Nanobody mutations against a Bacillota DUF3173 protein

The target, a DUF3173 domain-containing protein from Bacillota: MLIVTKEDLMNLGYGKYQAEDIIRKAKAVMVSKGYAYYLNKRLGRVPVGAVESVLGIELESIAKEVETVG

The starting nanobody (VHH): EVQLVESGGGVVQPGRSLRLSCAASGFSISRSLMHWVRQAPGKGLEWIGNIANTEFINYNPSLKSLVTISRDDSTNTLYLQMNSLRAEDTAIYYCAKSLLYFERGRLVGIMAYWGKGTLVTVSS

Backbone model:
């Protein structure tokens, strides 16, 4: 599962507040799907799919592997 | 094929407003992170702002009061409204599209696709 943090979003050009807001909304998306794990207010890691839902954007597929950790 | 074509540049008097357009083809701007960037003569690139959707529009803090980014999804066109133009706003203005991907478990964004730019000259 690909994960996004506030720091990743800030590297895309979002301000600190906007990045925090995106993470909060992405956690709400996950809660709405039944993942109560994301009720944790201190959690700062969210699935990329939730971020895409919040922003309305898609990642470009460039056949880029993720350096995956099991 | 991703293409971006800026238009609307020209010579304008200080204090006036100008709206630039960026016509996109080969992809949907409504699902893309889109940027405006400018380069004044002899200067480096200066990021103006970006738009993911109407809720998430972000601006360079130094330019926030002077510019507005918007888009028209039905015509696949990005806009930059600039107000109270000054001589220091003279620049080539570019629109750009990010490519977002994961590298070593981190989300990376680069402005991979650029238009040719449109020149704005603010001169009395």
């Amino acid at each position: 599962m690909l994960i996004v943090t506030k720091e990743d979003l800030m590297n895309l050009g979002y301000g600190k507040y906007q990045a925090e807001d995106i993470i909060r909304k992405a956690k709400a998306v996950m809660v709405s799907k039944g993942y109560a794990y994301y009720l944790n207010k201190r959690l700062g890691r969210v699935p990329v799919g939730a971020v895409e839902s919040v922003l309305g954007i898609e990642l470009e597929s460039i056949a880029k592997e993720v350096e995956t950790v099991g | 094929e991703v293409q971006l074509v800026e238009s609307g540049g020209g010579v304008v008097q200080p204090g006036r407003s100008l709206r630039l357009s960026c016509a996109a083809s080969g992809f949907s701007i409504s699902r893309s992170l889109m940027h405006w960037v400018r380069q004044a003569p002899g200067k480096g690139l200066e990021w103006i702002g970006n738009i993911a959707n109407t809720e998430f529009i972000n601006y360079n803090p130094s330019l926030k009061s002077l510019v507005t980014i918007s888009r028209d999804d039905s015509t696949n066109t990005l806009y930059l409204q600039m107000n109270s133009l000054r001589a220091e706003d003279t620049a080539i203005y570019y629109c750009a599209k990010s490519l977002l991907y994961f590298e070593r478990g981190r989300l990376v964004g680069i402005m991979a696709y650029w238009g040719k730019g449109t020149l704005v000259t603010v001169s009395s």

The site spans helices and loops of the target. The binder's CDR3 covers a hydrophobic patch including target L2, I3, V4, L12, V48 and L59. CDR2 sits against target Y14, I22, V54 and L55, and CDR1 meets target E58. Numbering is sequential along each chain, with no antibody scheme, and residues are the binder's unless marked as the target's. Structures and outcomes alike come from computation rather than experiment. Each round is built on and compared with the working design, the best so far.

Round 1. Were the binder to take on A52E, L100Y and L107E, the predicted result would be weaker binding. Originally A52 touches target L55, L100 touches target L12 and L59, and L107 touches target V4, D8 and L12. The variant cannot be placed reliably, but two new charges and a bulky ring plausibly suit these mostly nonpolar surfaces poorly.

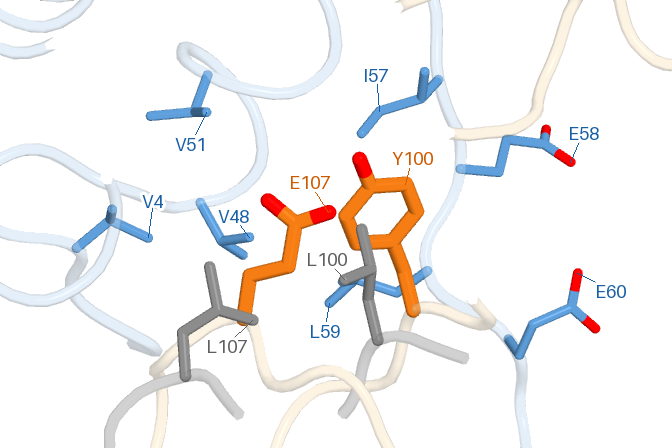
L100Y and L107E near target V4, V48 and L59, with old side chains gray, new ones orange and target residues blue. These views use one predicted model apiece and draw its polar contacts as dashes; a bond that most other predictions lack is treated as absent in the text.

Round 2. Our model estimates that R31S, S98R and L100E diminish binding. The variant's position is uncertain. Serine cannot keep R31's salt bridge to target E58, and glutamate is an unlikely substitute for L100 between two target leucines. S98 has no steady contact to lose.

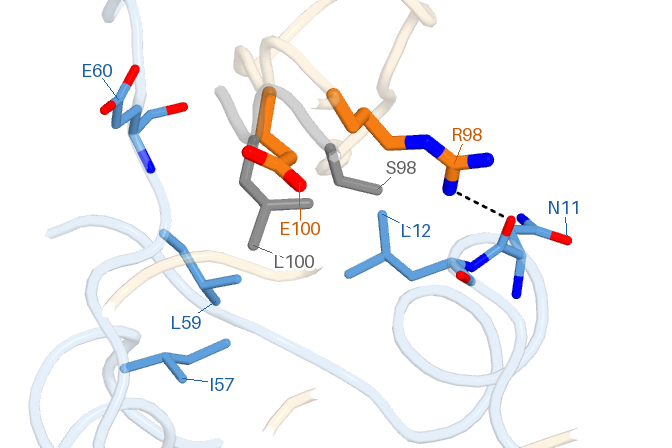
L100E and S98R near target L12, L59 and E60.

Round 3. Once I57T, Y101L and F102E are introduced, the nanobody is predicted to become a weaker binder. No dependable complex emerges. F102E is a suspect because it puts a charge where the ring meets target L2, I3, V48 and L59. Y101 touches target I62, while I57 bonds to target Q18 through its backbone, which threonine could also do.

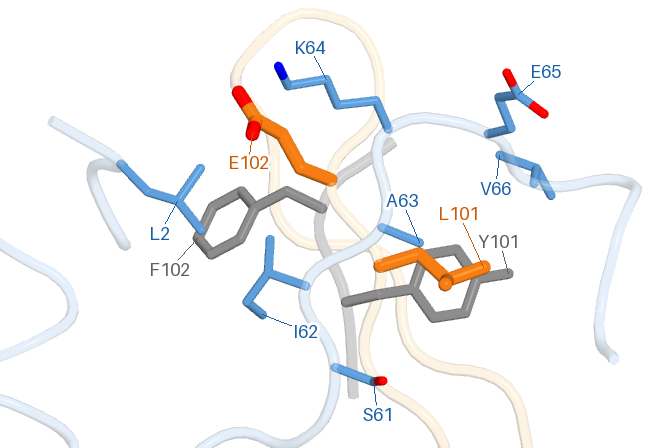
F102E and Y101L near target L2, I62 and V66.

Round 4. Once L33Y, E55D and F102L are made, the modelled interaction is undermined. Without a trustworthy structure, the cause is open. Tyrosine may crowd target L12, Y14 and I57, which L33 only grazes. Aspartate shortens the reach to target K25, E55's salt-bridge partner, and leucine offers less surface than F102.

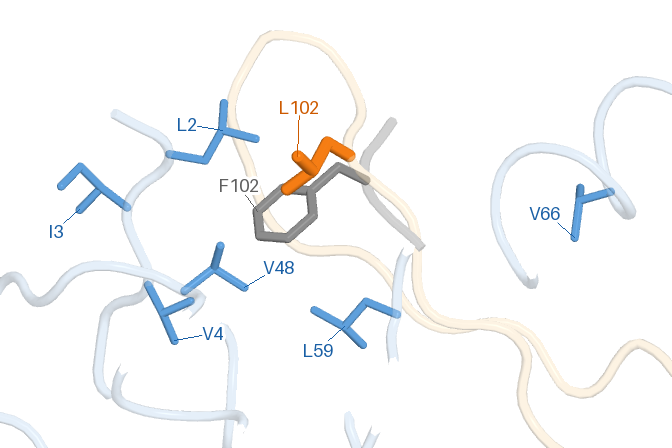
F102L near target L2, I3, V48 and L59.

Round 5. The complex bearing R31K, N53I and Y101F is predicted to be looser than with the working design. Its geometry is unresolved. Lysine keeps the charge facing target E58 and phenylalanine keeps a ring for target I62. Isoleucine, however, cannot reproduce N53's hydrogen bonds to the backbone of target V54 and L55, a possible cause.

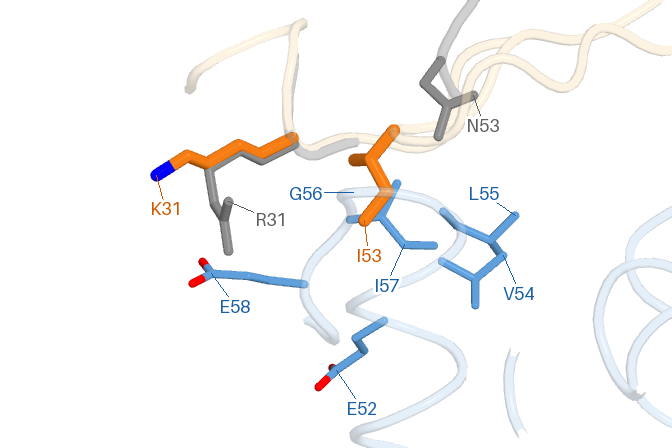
N53I and R31K near target V54, L55 and E58.

Round 6. Here R31K, N58A and L99R raise predicted binding greatly, and all three enter the working design. R99 gives up leucine's contact with target I62 but adds a salt bridge to target E60. A58 stays against target Y14, shedding asparagine's contacts with target G13 and Q18. K31 holds target E58 as arginine does. Elsewhere, F56 gains target Y14 and N53 settles against target L55, while Y101 leaves target I62. The new charge pair and a closer CDR2 fit may both contribute.

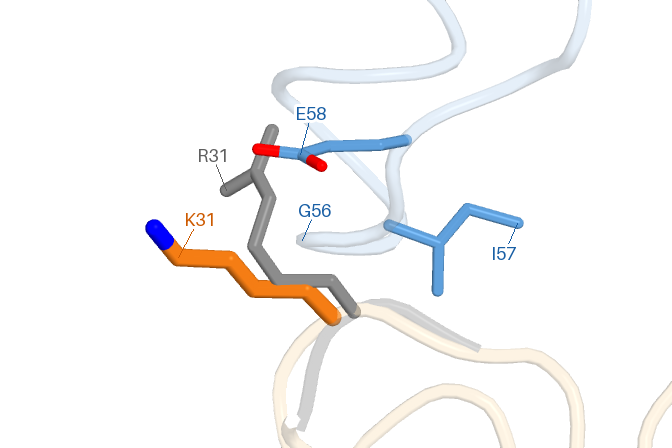
R31K near target G56, I57 and E58.

Round 7. Were the binder to take on L33F, F56Y and A58N, the expected result would be a large loss of binding. F33 rests on target L12 and Y14, Y56 hydrogen-bonds to target D21 and K25, and N58 bonds to target G13 again. However, W47 loses target G13, and N50 loses its bond to the target L12 backbone. The larger side chains may keep their neighbours from seating.

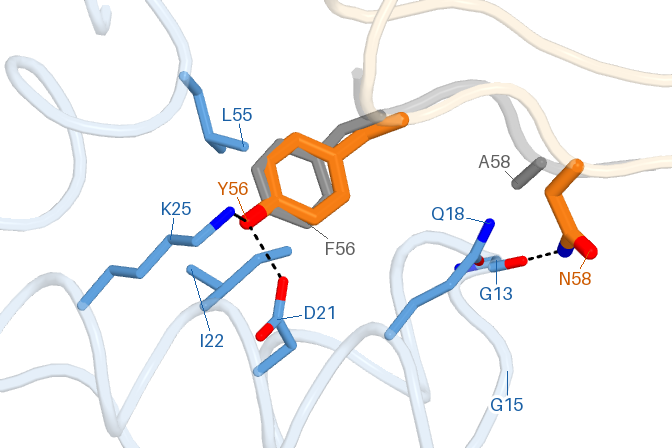
F56Y and A58N near target G13, Q18, D21 and K25.

Round 8. Our model estimates that N53G, R106H and Y113L sharply diminish binding. G53 replaces asparagine's hold on target V54 and L55 with a backbone bond to the latter. H106 loses arginine's salt bridge to target D8, and L100 loses its backbone bond to target E60. Position 113 makes no steady contact either way, so the lost polar links are the likelier cause.

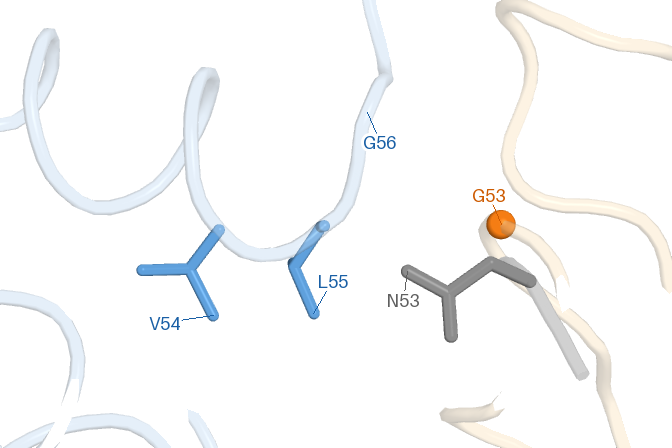
N53G near target V54, L55 and G56.

Round 9. Once K31R, E103L and I110V are introduced, the nanobody is predicted to bind about as tightly as before, and the working design stays. Either basic residue at 31 pairs with target E58, and positions 103 and 110 have no lasting contact before or after.

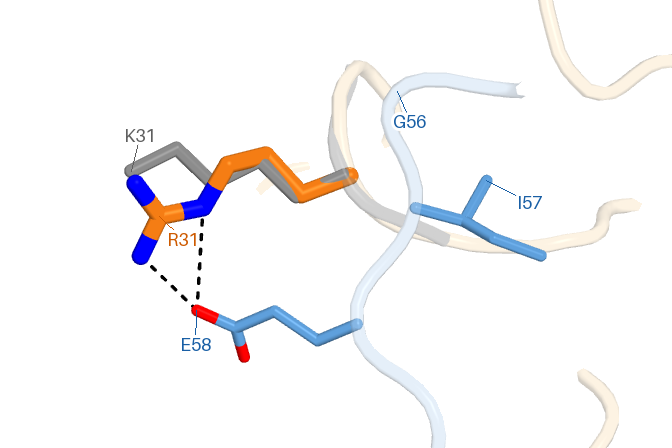
K31R near target G56, I57 and E58.

Round 10. Once K31R and L100I are made, the computed interaction is weakened. I100 keeps target L59 and the backbone bond to target E60 but loses target L12, which L107 picks up. Since position 31 keeps its contacts and arginine appears harmless in round 9, the likelier cause is isoleucine, which branches nearer the backbone than leucine.

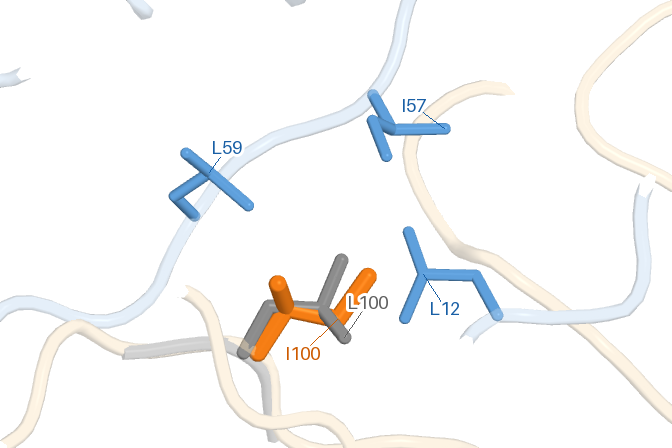
L100I near target L12, I57 and L59.

Round 11. The complex bearing S98A and V108I is predicted to be tighter, and both mutations join the working design. Neither position steadily touches the target before or after, so the contacts do not explain the gain. An effect on the shape of CDR3 is possible.

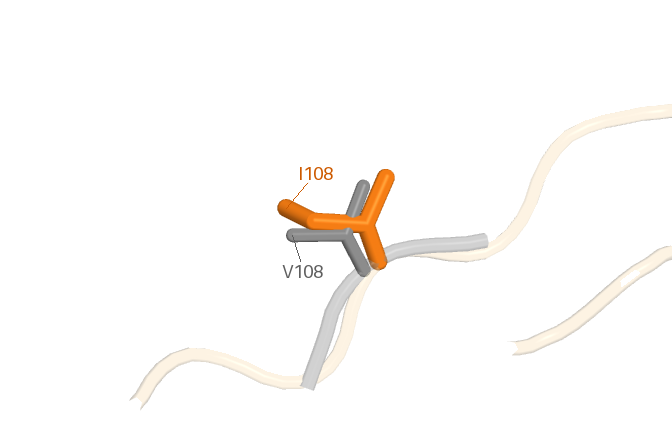
V108I, with no target residue close enough to be drawn.

Round 12. Here S32T, L33W and E55D lower predicted binding steeply. No reliable placement is found. S32 only brushes target I57, and L33 brushes target Y14 and I57, but light contact need not mean room for tryptophan. As in round 4, aspartate may also fall short of target K25.

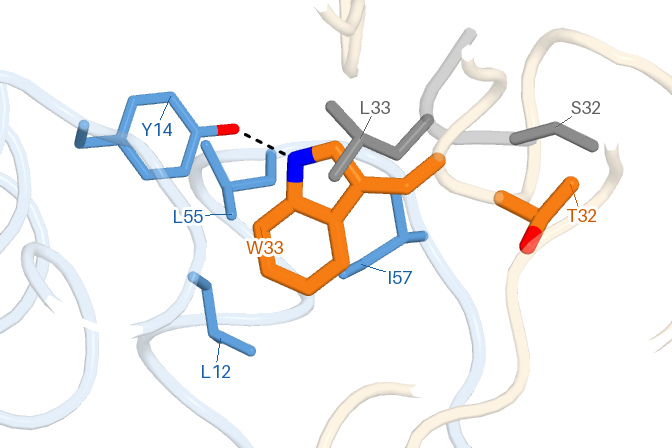
L33W and S32T near target L12, Y14, L55 and I57.

Round 13. Were the binder to take on L33K and F102M, the predicted result would be much weaker binding. The new contacts are unknown. Lysine would bring a charge near target Y14 and I57, and flexible methionine may cover target L2, I3 and V48 less well than a rigid ring.

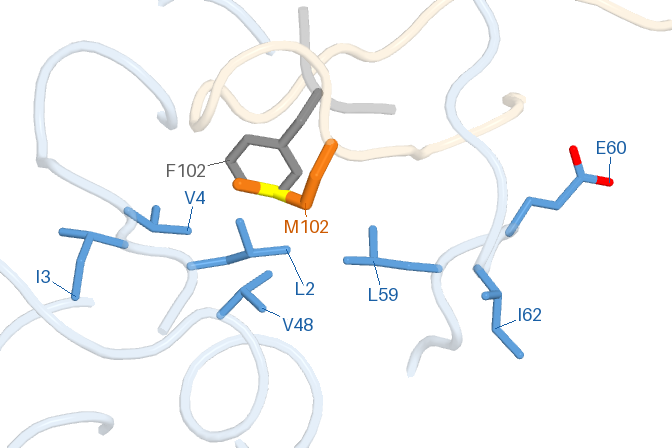
F102M near target L2, I3, V4 and V48.

Round 14. Our model estimates that K31R, F56Y and L100I diminish binding. R31 makes a salt bridge to target E58 that K31 lacks in the current working design, but I100 again loses target L12. Y56 trades packing against target D21 and K25 for hydrogen bonds, and N53 no longer rests on target L55. The outcome resembles round 10, so tyrosine's own share is unclear.

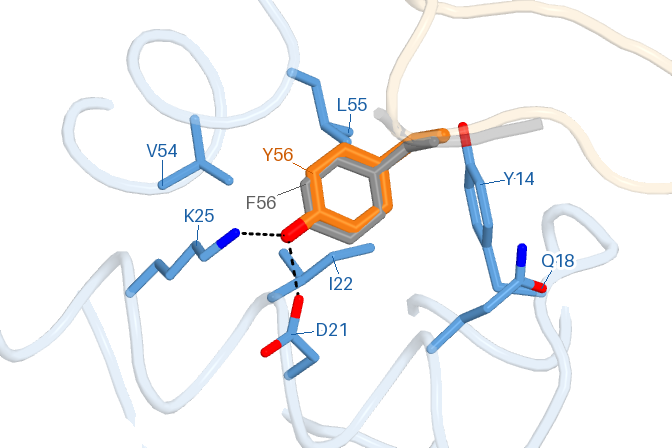
F56Y near target Y14, D21, I22 and K25.

Round 15. Once F56I and F102W are introduced, the nanobody is expected to become a far weaker binder. It has no well-defined position on the target. Isoleucine probably cannot span F56's broad contact with target Y14, D21, I22, K25, V54 and L55, and tryptophan may be too large for F102's place.

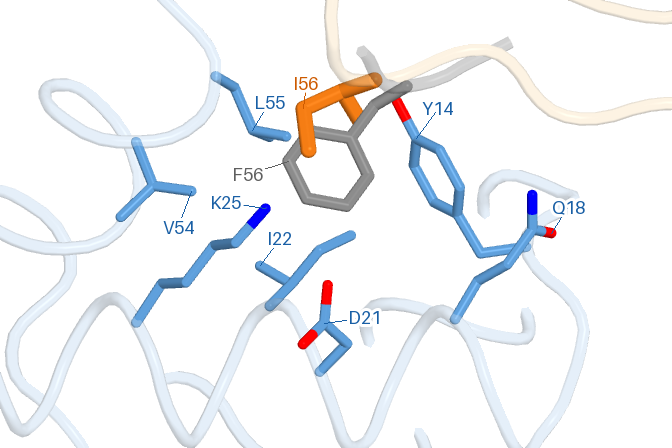
F56I near target Y14, I22, V54 and L55.

Round 16. Once F56Y and A58N are made, the modelled interaction is severely undermined. Y56 bonds to target D21 and K25 but leaves target Y14, while N58 touches target Y14 and Q18. W47 loses target G13, as in round 7, and N53 loses its packing against target L55. The drop exceeds that of round 14, which also has Y56, suggesting that the small A58 matters.

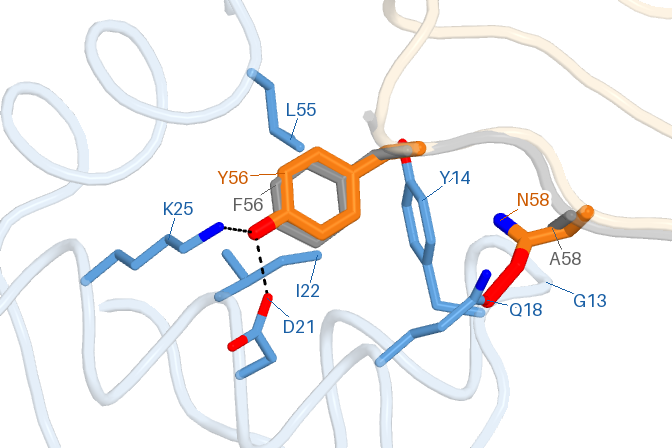
F56Y and A58N near target G13, Y14, Q18, D21 and K25.

Round 17. Here L33G and R106H lower predicted binding greatly. The variant yields no credible arrangement. L33 only skims target Y14 and I57, and R106 now only skims target D8, so these contacts hardly explain so large a loss. Glycine may loosen CDR1 or leave a cavity.

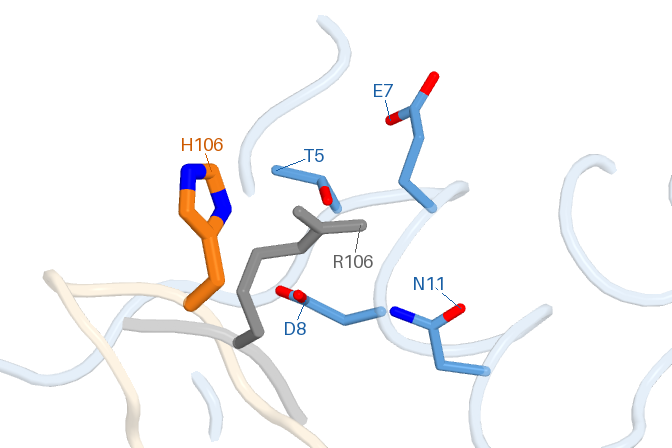
R106H near target T5, E7, D8 and N11.

The best design overall comes from round 11 and carries R31K, N58A, S98A, L99R and V108I. It is predicted to bind far better than the start, with moderate confidence in its modelled interface.

Its sequence: EVQLVESGGGVVQPGRSLRLSCAASGFSISKSLMHWVRQAPGKGLEWIGNIANTEFIAYNPSLKSLVTISRDDSTNTLYLQMNSLRAEDTAIYYCAKARLYFERGRLIGIMAYWGKGTLVTVSS

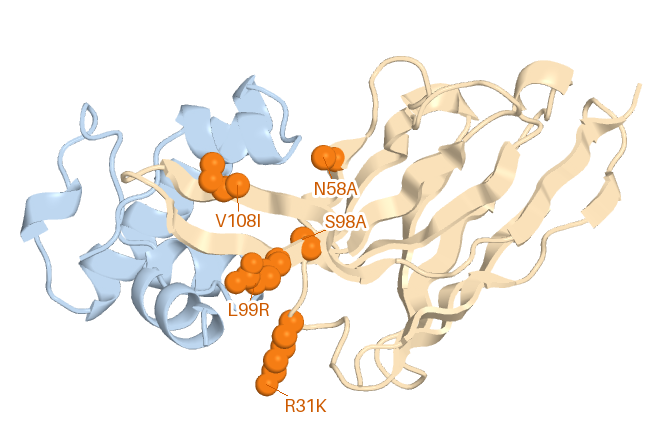
The final complex, with the target pale blue, the binder pale orange and side chains that differ from the start as orange spheres.

The predictions favor a hydrophobic core with closely matched shapes: F56 against target Y14, I22, V54 and L55, L100 between target L12 and L59, F102 on target L2, I3 and V48, and L107 on target V4. Around it they favor asparagine at 53 to bond to the target backbone, a small alanine at 58 beside target Y14, lysine or arginine at 31 for target E58, and arginine at 99 for target E60. A98 and I108 help as a pair without steady contact.

They disfavor designs that put acids on the hydrophobic patch, resize either phenylalanine, replace L33, or add hydrogen bonds at the expense of neighbouring contacts. Because every round combines mutations, each single-position preference remains an inference.